A nanobody for a putative viral RNA binding domain

The target is a putative RNA binding domain protein from a viral metagenome, and the sequence used may be just one domain of it.

Target: MSSLTNIDSFLYKEATNVLSVTYHSGSIWDYHPVNPETYAALIASESLVRSIHSALRAGTVVGIKKLKDS

Starting nanobody: EVQLQASGGGFVQPGGSLRLSCAASGAISNILVQGWFRQAPGKEREFVSAIIDDGEVRHYYADSVKGRFTISRDNSKNTVYLQMNSLRAEDTATYYCAWRERYRRSSSSLYWGQGTQVTVSS

Predicted starting complex, target first:
């Protein structure tokens, strides 16, 4: 199974329920809504990338690509 | 290399309490997640609780256990605890602990302990 990007780092903003992920490619994506329970399950999962993709396909979160300047 | 040992399970009546422990037997640093999961017969493994240090240490709980379970840790003993109060029949499951290292260039090790059985029955 191929992954288009690998995760380099992430930042969770609990107040806004946003999970920002920086991929090894340099792309930064915001995923929302990610409530605290979902965040904990995602980062404790076997593969964060696959878990994010599953949530996107299920329609429980949406992703928005950001510009590269934190 | 790193092994986690979960313990503290047992048989308890509804309304009772148990305290689970998860101890690491190897050196592990830069820990992102120290969590508990459970799996009942015929069901998928589900998230229970975690301590996450992603720049700020926070405690997380599944909705089904909020107010009844408390996660804590003792860094000097490389041990995480799950205090389970007001136990119900639906809490019956094998409980697993899992620890995850911080991500570094798309690499992050995840360690699982062997399960410890919790049975809540009259």
């Amino acid at each position: 199974m191929s992954s288009l990007t690998n995760i380099d780092s992430f930042l969770y903003k609990e107040a806004t329920n946003v999970l920002s992920v920086t991929y090894h490619s340099g792309s930064i994506w915001d995923y929302h809504p990610v409530n605290p329970e979902t965040y904990a399950a995602l980062i404790a999962s076997e593969s964060l990338v696959r878990s994010i993709h599953s949530a996107l396909r299920a329609g429980t979160v949406v992703g928005i690509k950001k510009l590269k300047d934190s | 290399e790193v092994q986690l040992q979960a313990s503290g399970g047992g048989f308890v009546q509804p309304g009772g309490s148990l305290r689970l422990s998860c101890a690491a037997s190897g050196a592990i640093s830069n820990i992102l997640v120290q969590g508990w999961f459970r799996q009942a017969p015929g069901k998928e493994r589900e998230f229970v609780s975690a301590i996450i240090d992603d720049g700020e240490v926070r405690h997380y709980y599944a909705d089904s256990v909020k107010g009844r379970f408390t996660i804590s840790r003792d860094n000097s003993k490389n041990t995480v605890y799950l205090q389970m109060n007001s136990l119900r029949a639906e809490d019956t499951a094998t409980y697993y602990c899992a620890w995850r290292e911080r991500y570094r260039r798309s690499s992050s090790s995840l360690y699982w302990g062997q399960g410890t059985q919790v049975t809540v029955s009259s």

Every structure and outcome here is a computational prediction, and none comes from an experiment. Residues are numbered sequentially along each chain, with no antibody numbering scheme.

The starting design sits against the target helix that runs from P36 to A44. The binder's framework residues F37, F47 and Y60 cover this helix together with V33 in CDR1 and I52 in CDR2, while L32 in CDR1 touches both I43 on the helix and F10 on a strand. CDR3 reaches from the loop after the helix to the target's N-terminal stretch. Each trial changes the working design, meaning the best one so far. Replacements are always in the binder.

Trial 1. R100K/S107F changes two CDR3 residues. R100 hydrogen bonds to the target backbone at I43, S45 and E46, and S107 has no lasting contact. For this variant, the predicted strength of binding grows, and it becomes the working design. K100 keeps the bonds to I43 and S45, and F107 rests on the target's L4. The binder's S108 and S109 gain hydrogen bonds to the target's S3 and S2, while S106 lets go of N6 and I7. Lysine plausibly still suits the exposed carbonyls at a helix end, and phenylalanine adds nonpolar surface, but their contributions cannot be separated.

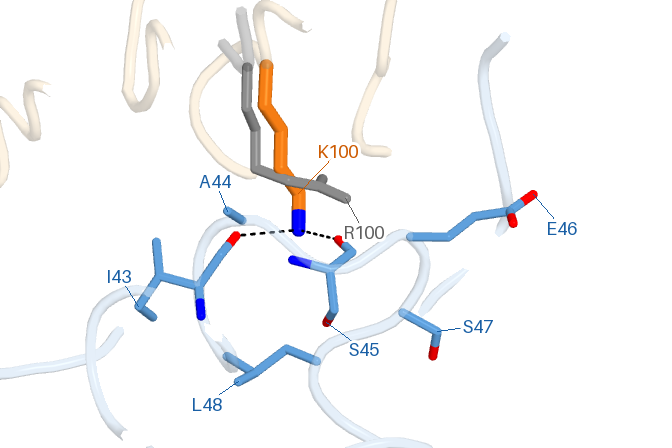
R100K near the target's I43, S45 and E46, with the old side chain gray, the new one orange and target residues blue. Here and below, any dashes link polar atoms that lie close in one sampled model; some don't hold up in repeat predictions, and the text doesn't count them.

Trial 2. K100H/S109Q replaces the lysine bonded to the target backbone at I43 and S45, and the CDR3 serine bonded to the target's S2. For binding to the target, the pair is predicted to be very harmful. No reliable placement of the binder emerges. Histidine is shorter than lysine or arginine and mostly uncharged, so it may serve the helix end poorly, though S109Q could also be responsible.

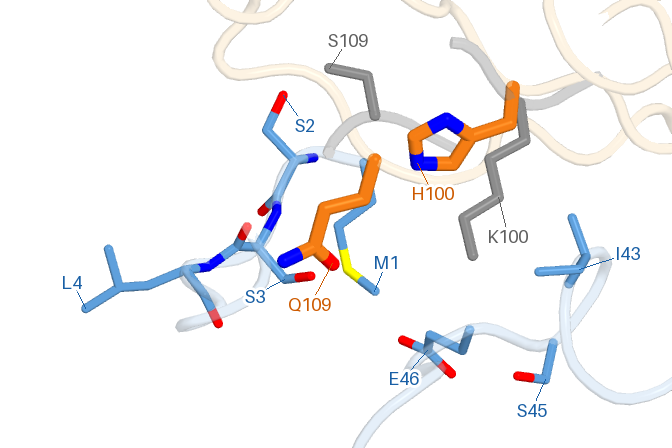
K100H/S109Q laid onto the earlier design's pose, near the target's S2, I43 and S45.

Trial 3. E101R/S109P reverses the charge of a CDR3 residue with no regular target contact and removes the serine that bonds to the target's S2. With these replacements, the binder likely ranks above the working design, and both are carried forward. Neither new residue holds a contact. Instead, F107 settles onto the target's I7 and F10, the binder's Y103 leaves T5 and F10, and L110 gains the target's A44. The benefit looks indirect, perhaps because proline restricts the loop to a useful shape or the charge change rearranges it.

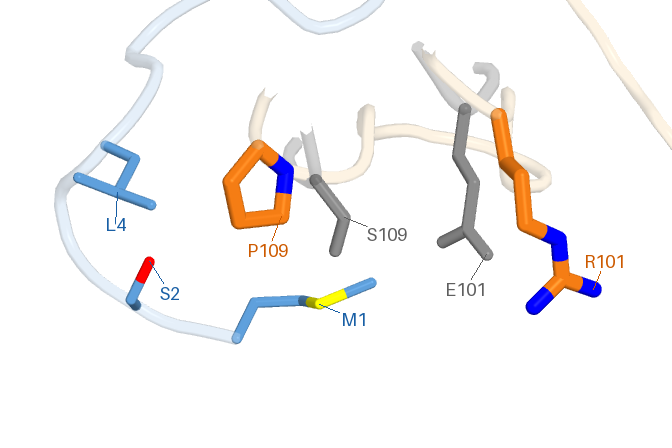
S109P and E101R, shown with the target's M1, S2 and L4.

Trial 4. L32F/L110Q replaces two leucines: L32 in CDR1 lies against the target's F10 and I43, and L110 in CDR3 against A44, S45 and E46. With both introduced, the modelled affinity falls sharply. F32 touches the same partners, and Q110 hydrogen bonds to the backbone of A44 and S45. However, the binder's V33 loses I43, D54 loses F10, and R105 loses its bond to H24. The larger ring may push its neighbours off the target, and the new hydrogen bonds may not repay the lost leucine packing.

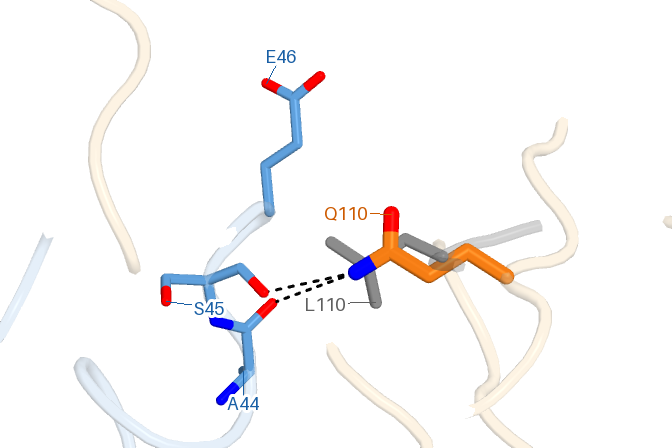
L110Q beside the target's A44, S45 and E46.

Trial 5. L32I/L110K puts an isomer of leucine against the target's F10 and I43, and a positive charge where L110 meets A44 through E46. Predicted target binding is greatly diminished, and the complex has no trustworthy pose. Lysine might seem a natural partner for E46, but any such attraction fails to rescue this pair. Isoleucine also branches closer to the backbone than leucine, so it need not fit the same space.

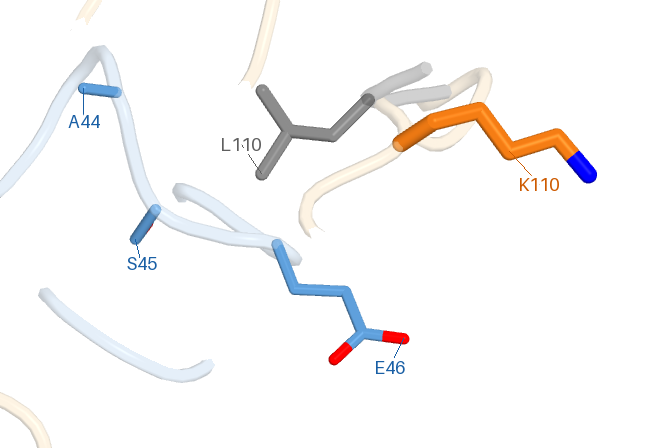
L110K with the target's A44, S45 and E46.

Trial 6. L32H/F107P changes two residues that share the target's F10, with L32 also touching I43 and F107 also touching I7. The computed strength of binding shrinks dramatically, leaving the binder's position uncertain. Histidine is more polar than leucine, and proline lacks the reach of phenylalanine, so a likely cost is poorer nonpolar cover around F10.

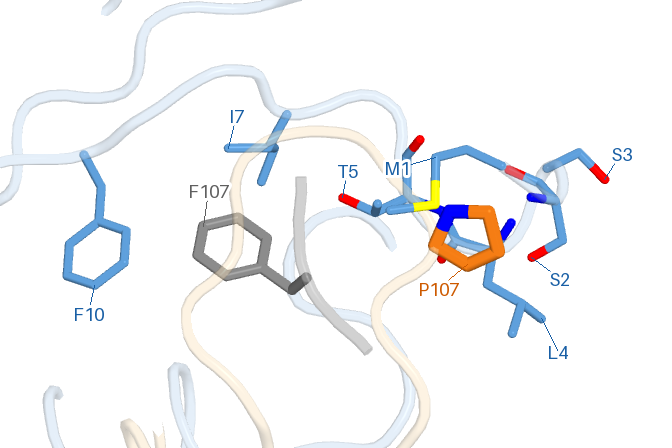
F107P laid onto the earlier design's pose, near the target's I7 and F10.

Trial 7. F107W/L110E enlarges the ring that sits on the target's I7 and F10, and puts an acid in place of the leucine on A44 through E46. The combination is predicted to be severely harmful to binding. W107 lands on a different patch, the target's S47 and V49. E110 has no stable contact, and the binder's framework W112 loses its hydrogen bond to E46. Repulsion between E110 and E46 is a plausible cause, and tryptophan may be too large for the original site.

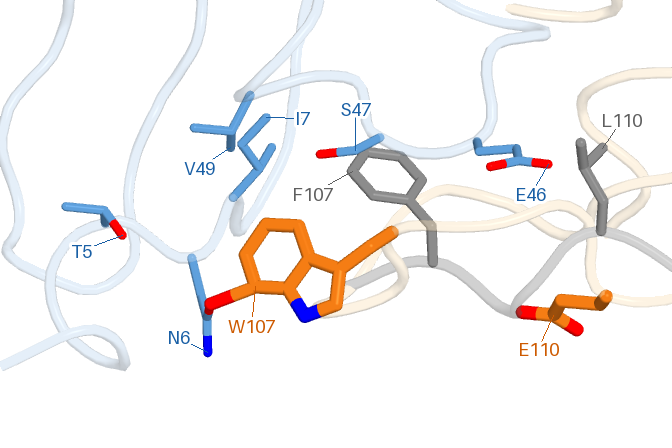
F107W/L110E with the old binder laid onto the new pose, near the target's I7, E46, S47 and V49.

Trial 8. L32D/S106K puts a charge in place of the leucine on the target's F10 and I43, and lengthens a CDR3 serine that only grazes T5, I7 and D8. The binder likely ranks far below the working design. Neither new side chain finds a steady partner. The binder's Y103 picks up I7, but F107 loses I7 and F10, and L110 loses A44. Aspartate is costly to bury against nonpolar residues, which could unsettle this whole area.

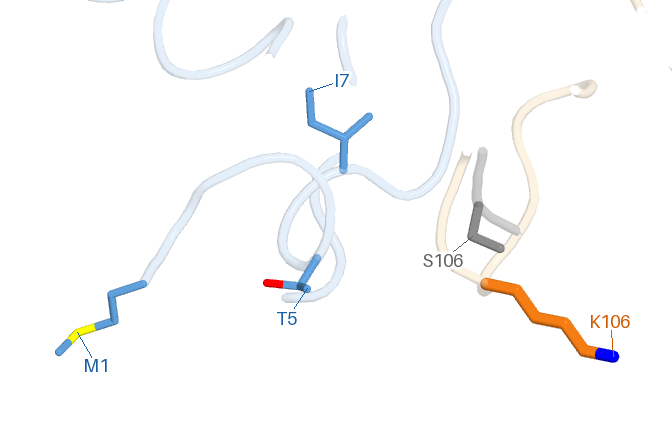
S106K near the target's M1, T5 and I7.

Trial 9. S106K/L110F again changes the serine at the edge of the target's T5, I7 and D8, now with an aromatic ring replacing the leucine on A44 through E46. The expected affinity drops steeply, and no dependable pose is found. Phenylalanine keeps position 110 nonpolar, so its shape may be the trouble, although S106K remains a suspect too.

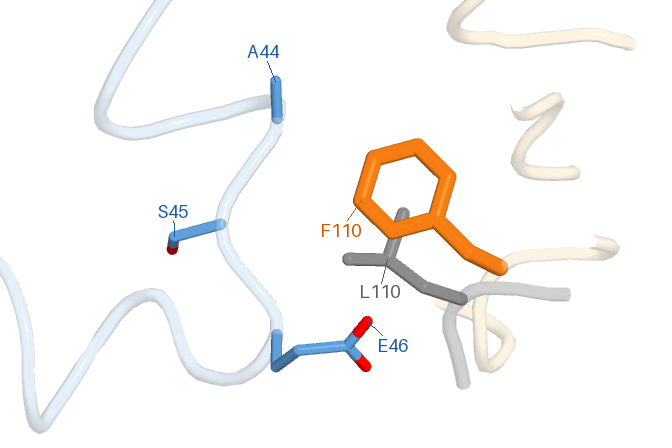
L110F next to the target's A44, S45 and E46.

Trial 10. P109R/L110F replaces a proline that has no settled target contact, along with the neighbouring leucine on A44 through E46. Modelled target binding is much diminished, again without a convincing placement. Seeing this with two different partners strengthens the case against F110, though losing the proline could also loosen CDR3.

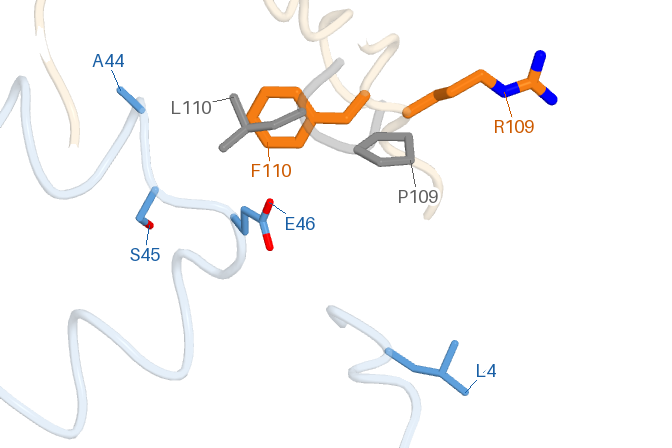
L110F and P109R, with the target's L4, A44, S45 and E46.

Trial 11. R105K/L110E changes the same leucine and a CDR3 arginine, which packs against the target's D8, forms a salt bridge with it and makes a backbone hydrogen bond to H24. The predicted strength of binding shrinks greatly. K105 merely brushes I7, so keeping the positive charge does not keep the salt bridge here. As in trial 7, E110 makes no lasting contact and W112 loses the target's E46, which again suggests that an acid is unwelcome there.

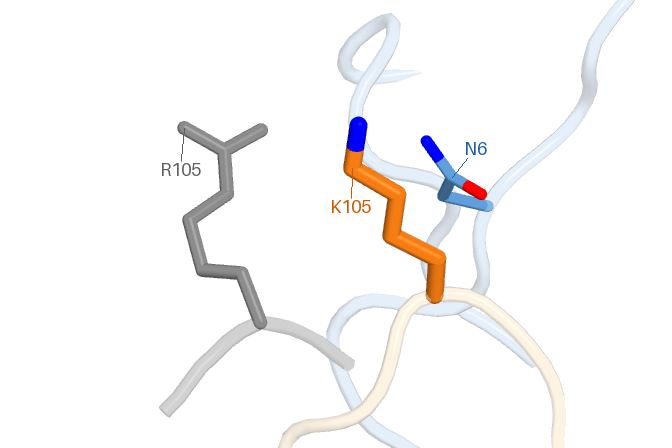
R105K with the old binder laid onto the new pose, near the target's N6.

Trial 12. D54N/R58K moves to CDR2, where D54 touches the target's F10 and hydrogen bonds to Y39, and R58 forms a salt bridge with E14. For binding to the target, the pair is predicted to be beneficial, and both join the working design. N54 still touches F10 and now bonds to its backbone instead of to Y39, while K58 hardly reaches E14. Asparagine's neutral amide can donate a hydrogen bond, which aspartate normally cannot, and that may suit this strand. Neither replacement is tried alone, but the E14 salt bridge appears dispensable.

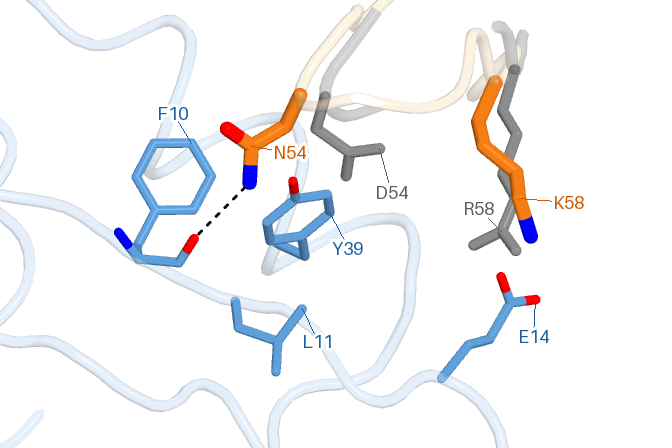
D54N/R58K with the target's F10, L11, E14 and Y39.

Trial 13. N54Y/L110H puts rings in place of the asparagine bonded to the target's F10 and the leucine on A44 through E46. The binder likely ranks well below the working design, by a wide margin. Y54 retains both the packing and the backbone bond at F10. H110 touches only E46, however, and R105 loses the target's D8 and H24. The damage appears in CDR3, which points toward H110 without clearing the bulky tyrosine.

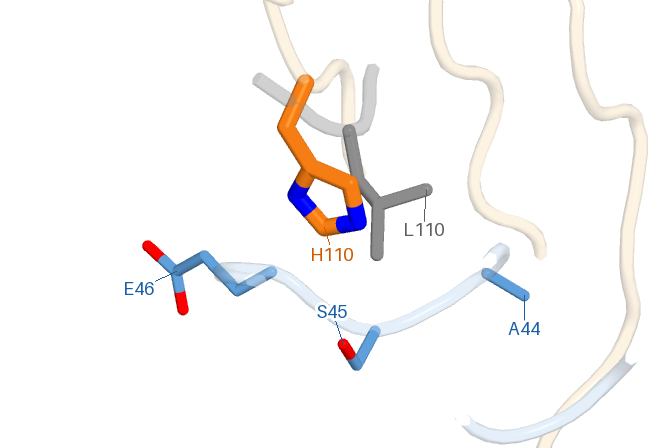
L110H alongside the target's A44, S45 and E46.

Trial 14. N54L/F107I makes two residues aliphatic: N54, which touches and bonds to the target's F10, and F107, which spans I7 and F10. The computed affinity falls a long way. Both still touch F10, but L54 loses the hydrogen bond and I107 misses I7. R105 also loses its packing on D8 and its bond to H24. Nonpolar contact with F10 seems insufficient by itself, and the reach of phenylalanine may help hold CDR3 in place.

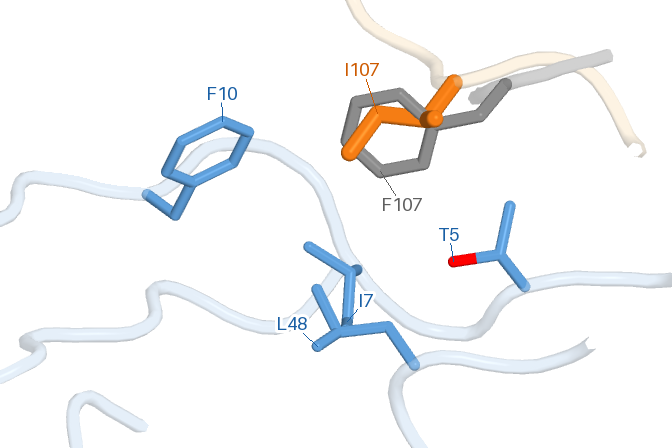
F107I near the target's T5, I7, F10 and L48.

Trial 15. R104P/L110T replaces a CDR3 arginine that just skims the target's D8, and the leucine on A44 through E46. Predicted target binding is diminished, though less than in the other trials at position 110. P104 has no persistent contact, and T110 hydrogen bonds to the backbone of A44 and S45. K100 gains packing on A44 but loses its bond to I43. A small polar residue may be easier to accommodate here, yet this pair still trails the design with leucine.

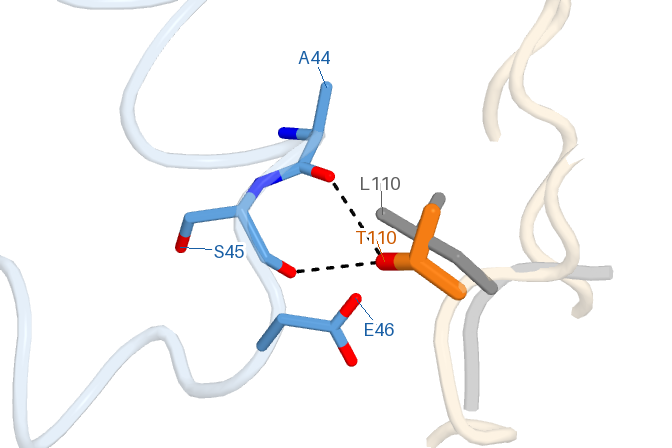
L110T beside the target's A44, S45 and E46.

Trial 16. N54S/R105Y shortens the residue bonded to the target's F10 backbone and replaces the arginine that engages D8 and H24. For this variant, the modelled strength of binding shrinks. S54 touches F10 but bonds to Y39, as the original aspartate does. Y105 keeps the backbone bond to H24 and leans on that residue, and the binder's S106 gains the target's L4. These new contacts apparently do not offset losing the D8 salt bridge and the bond to F10.

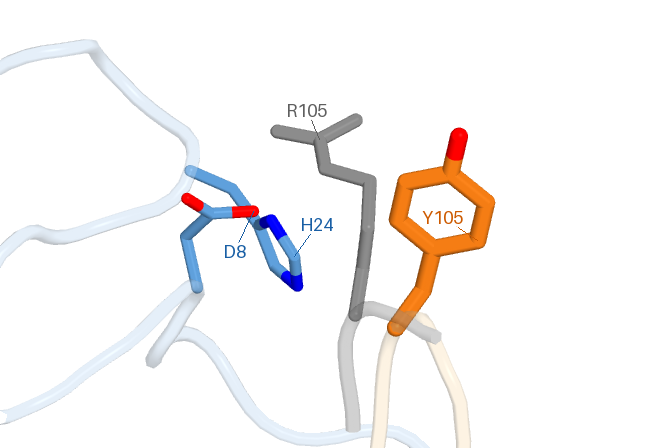
R105Y with the target's D8 and H24.

Trial 17. V33T/S106Y adds a hydroxyl where V33 in CDR1 rests on the target's I43 and A44, and enlarges the serine that lightly touches I7. The pair is predicted to be very harmful to binding. T33 keeps both contacts, and Y106 finds no steady partner, while R105 loses the target's D8 and F107 loses I7. A large residue at 106 may distort the loop between those two, consistent with the lysine variants, although a hydroxyl against the nonpolar helix face could also cost something.

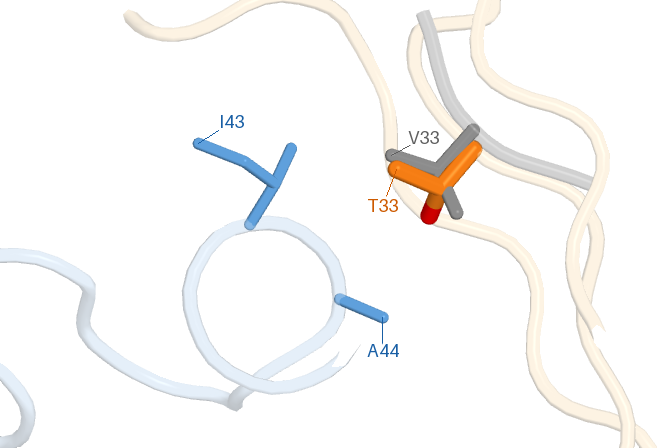
V33T against the target's I43 and A44.

The best design overall comes from trial 12 and carries D54N/R58K/R100K/E101R/S107F/S109P. It is predicted to bind far better than the start, and its interface is modelled with confidence.

Final nanobody: EVQLQASGGGFVQPGGSLRLSCAASGAISNILVQGWFRQAPGKEREFVSAIIDNGEVKHYYADSVKGRFTISRDNSKNTVYLQMNSLRAEDTATYYCAWKRRYRRSFSPLYWGQGTQVTVSS

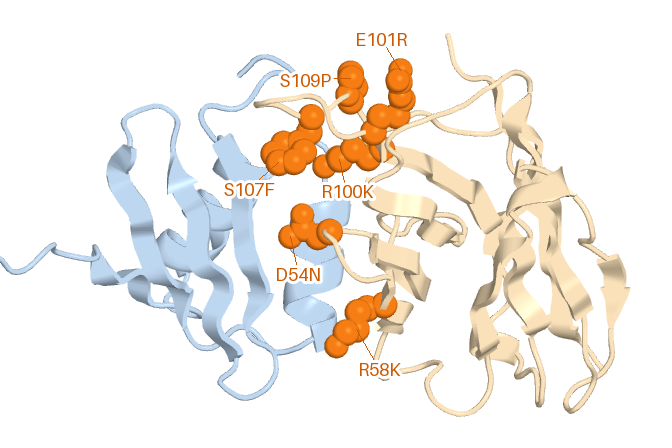
The whole final complex, with the target pale blue, the binder pale orange and side chains that differ from the start as orange spheres.

The predictions favor a binder that covers the target's P36 to A44 helix with nonpolar and aromatic side chains, supplied here by V33, F37, F47, I52 and Y60. Around the target's F10, they favor leucine at binder position 32 reaching I43, phenylalanine at 107 reaching I7, and asparagine at 54 bonding to the backbone. At the helix end, they favor lysine at 100 for the backbone and leucine at 110 across A44 through E46, with W112 bonding to E46. Arginine at 105 pairs with the target's D8, and R101 and P109 may help indirectly.

The predictions disfavor polar or differently shaped residues at 32 and 107, large ones at 106, and every alternative tried at 110, including an acid beside the target's E46. Because all replacements come in pairs, these preferences are inferences, best supported where the same pattern recurs with different partners.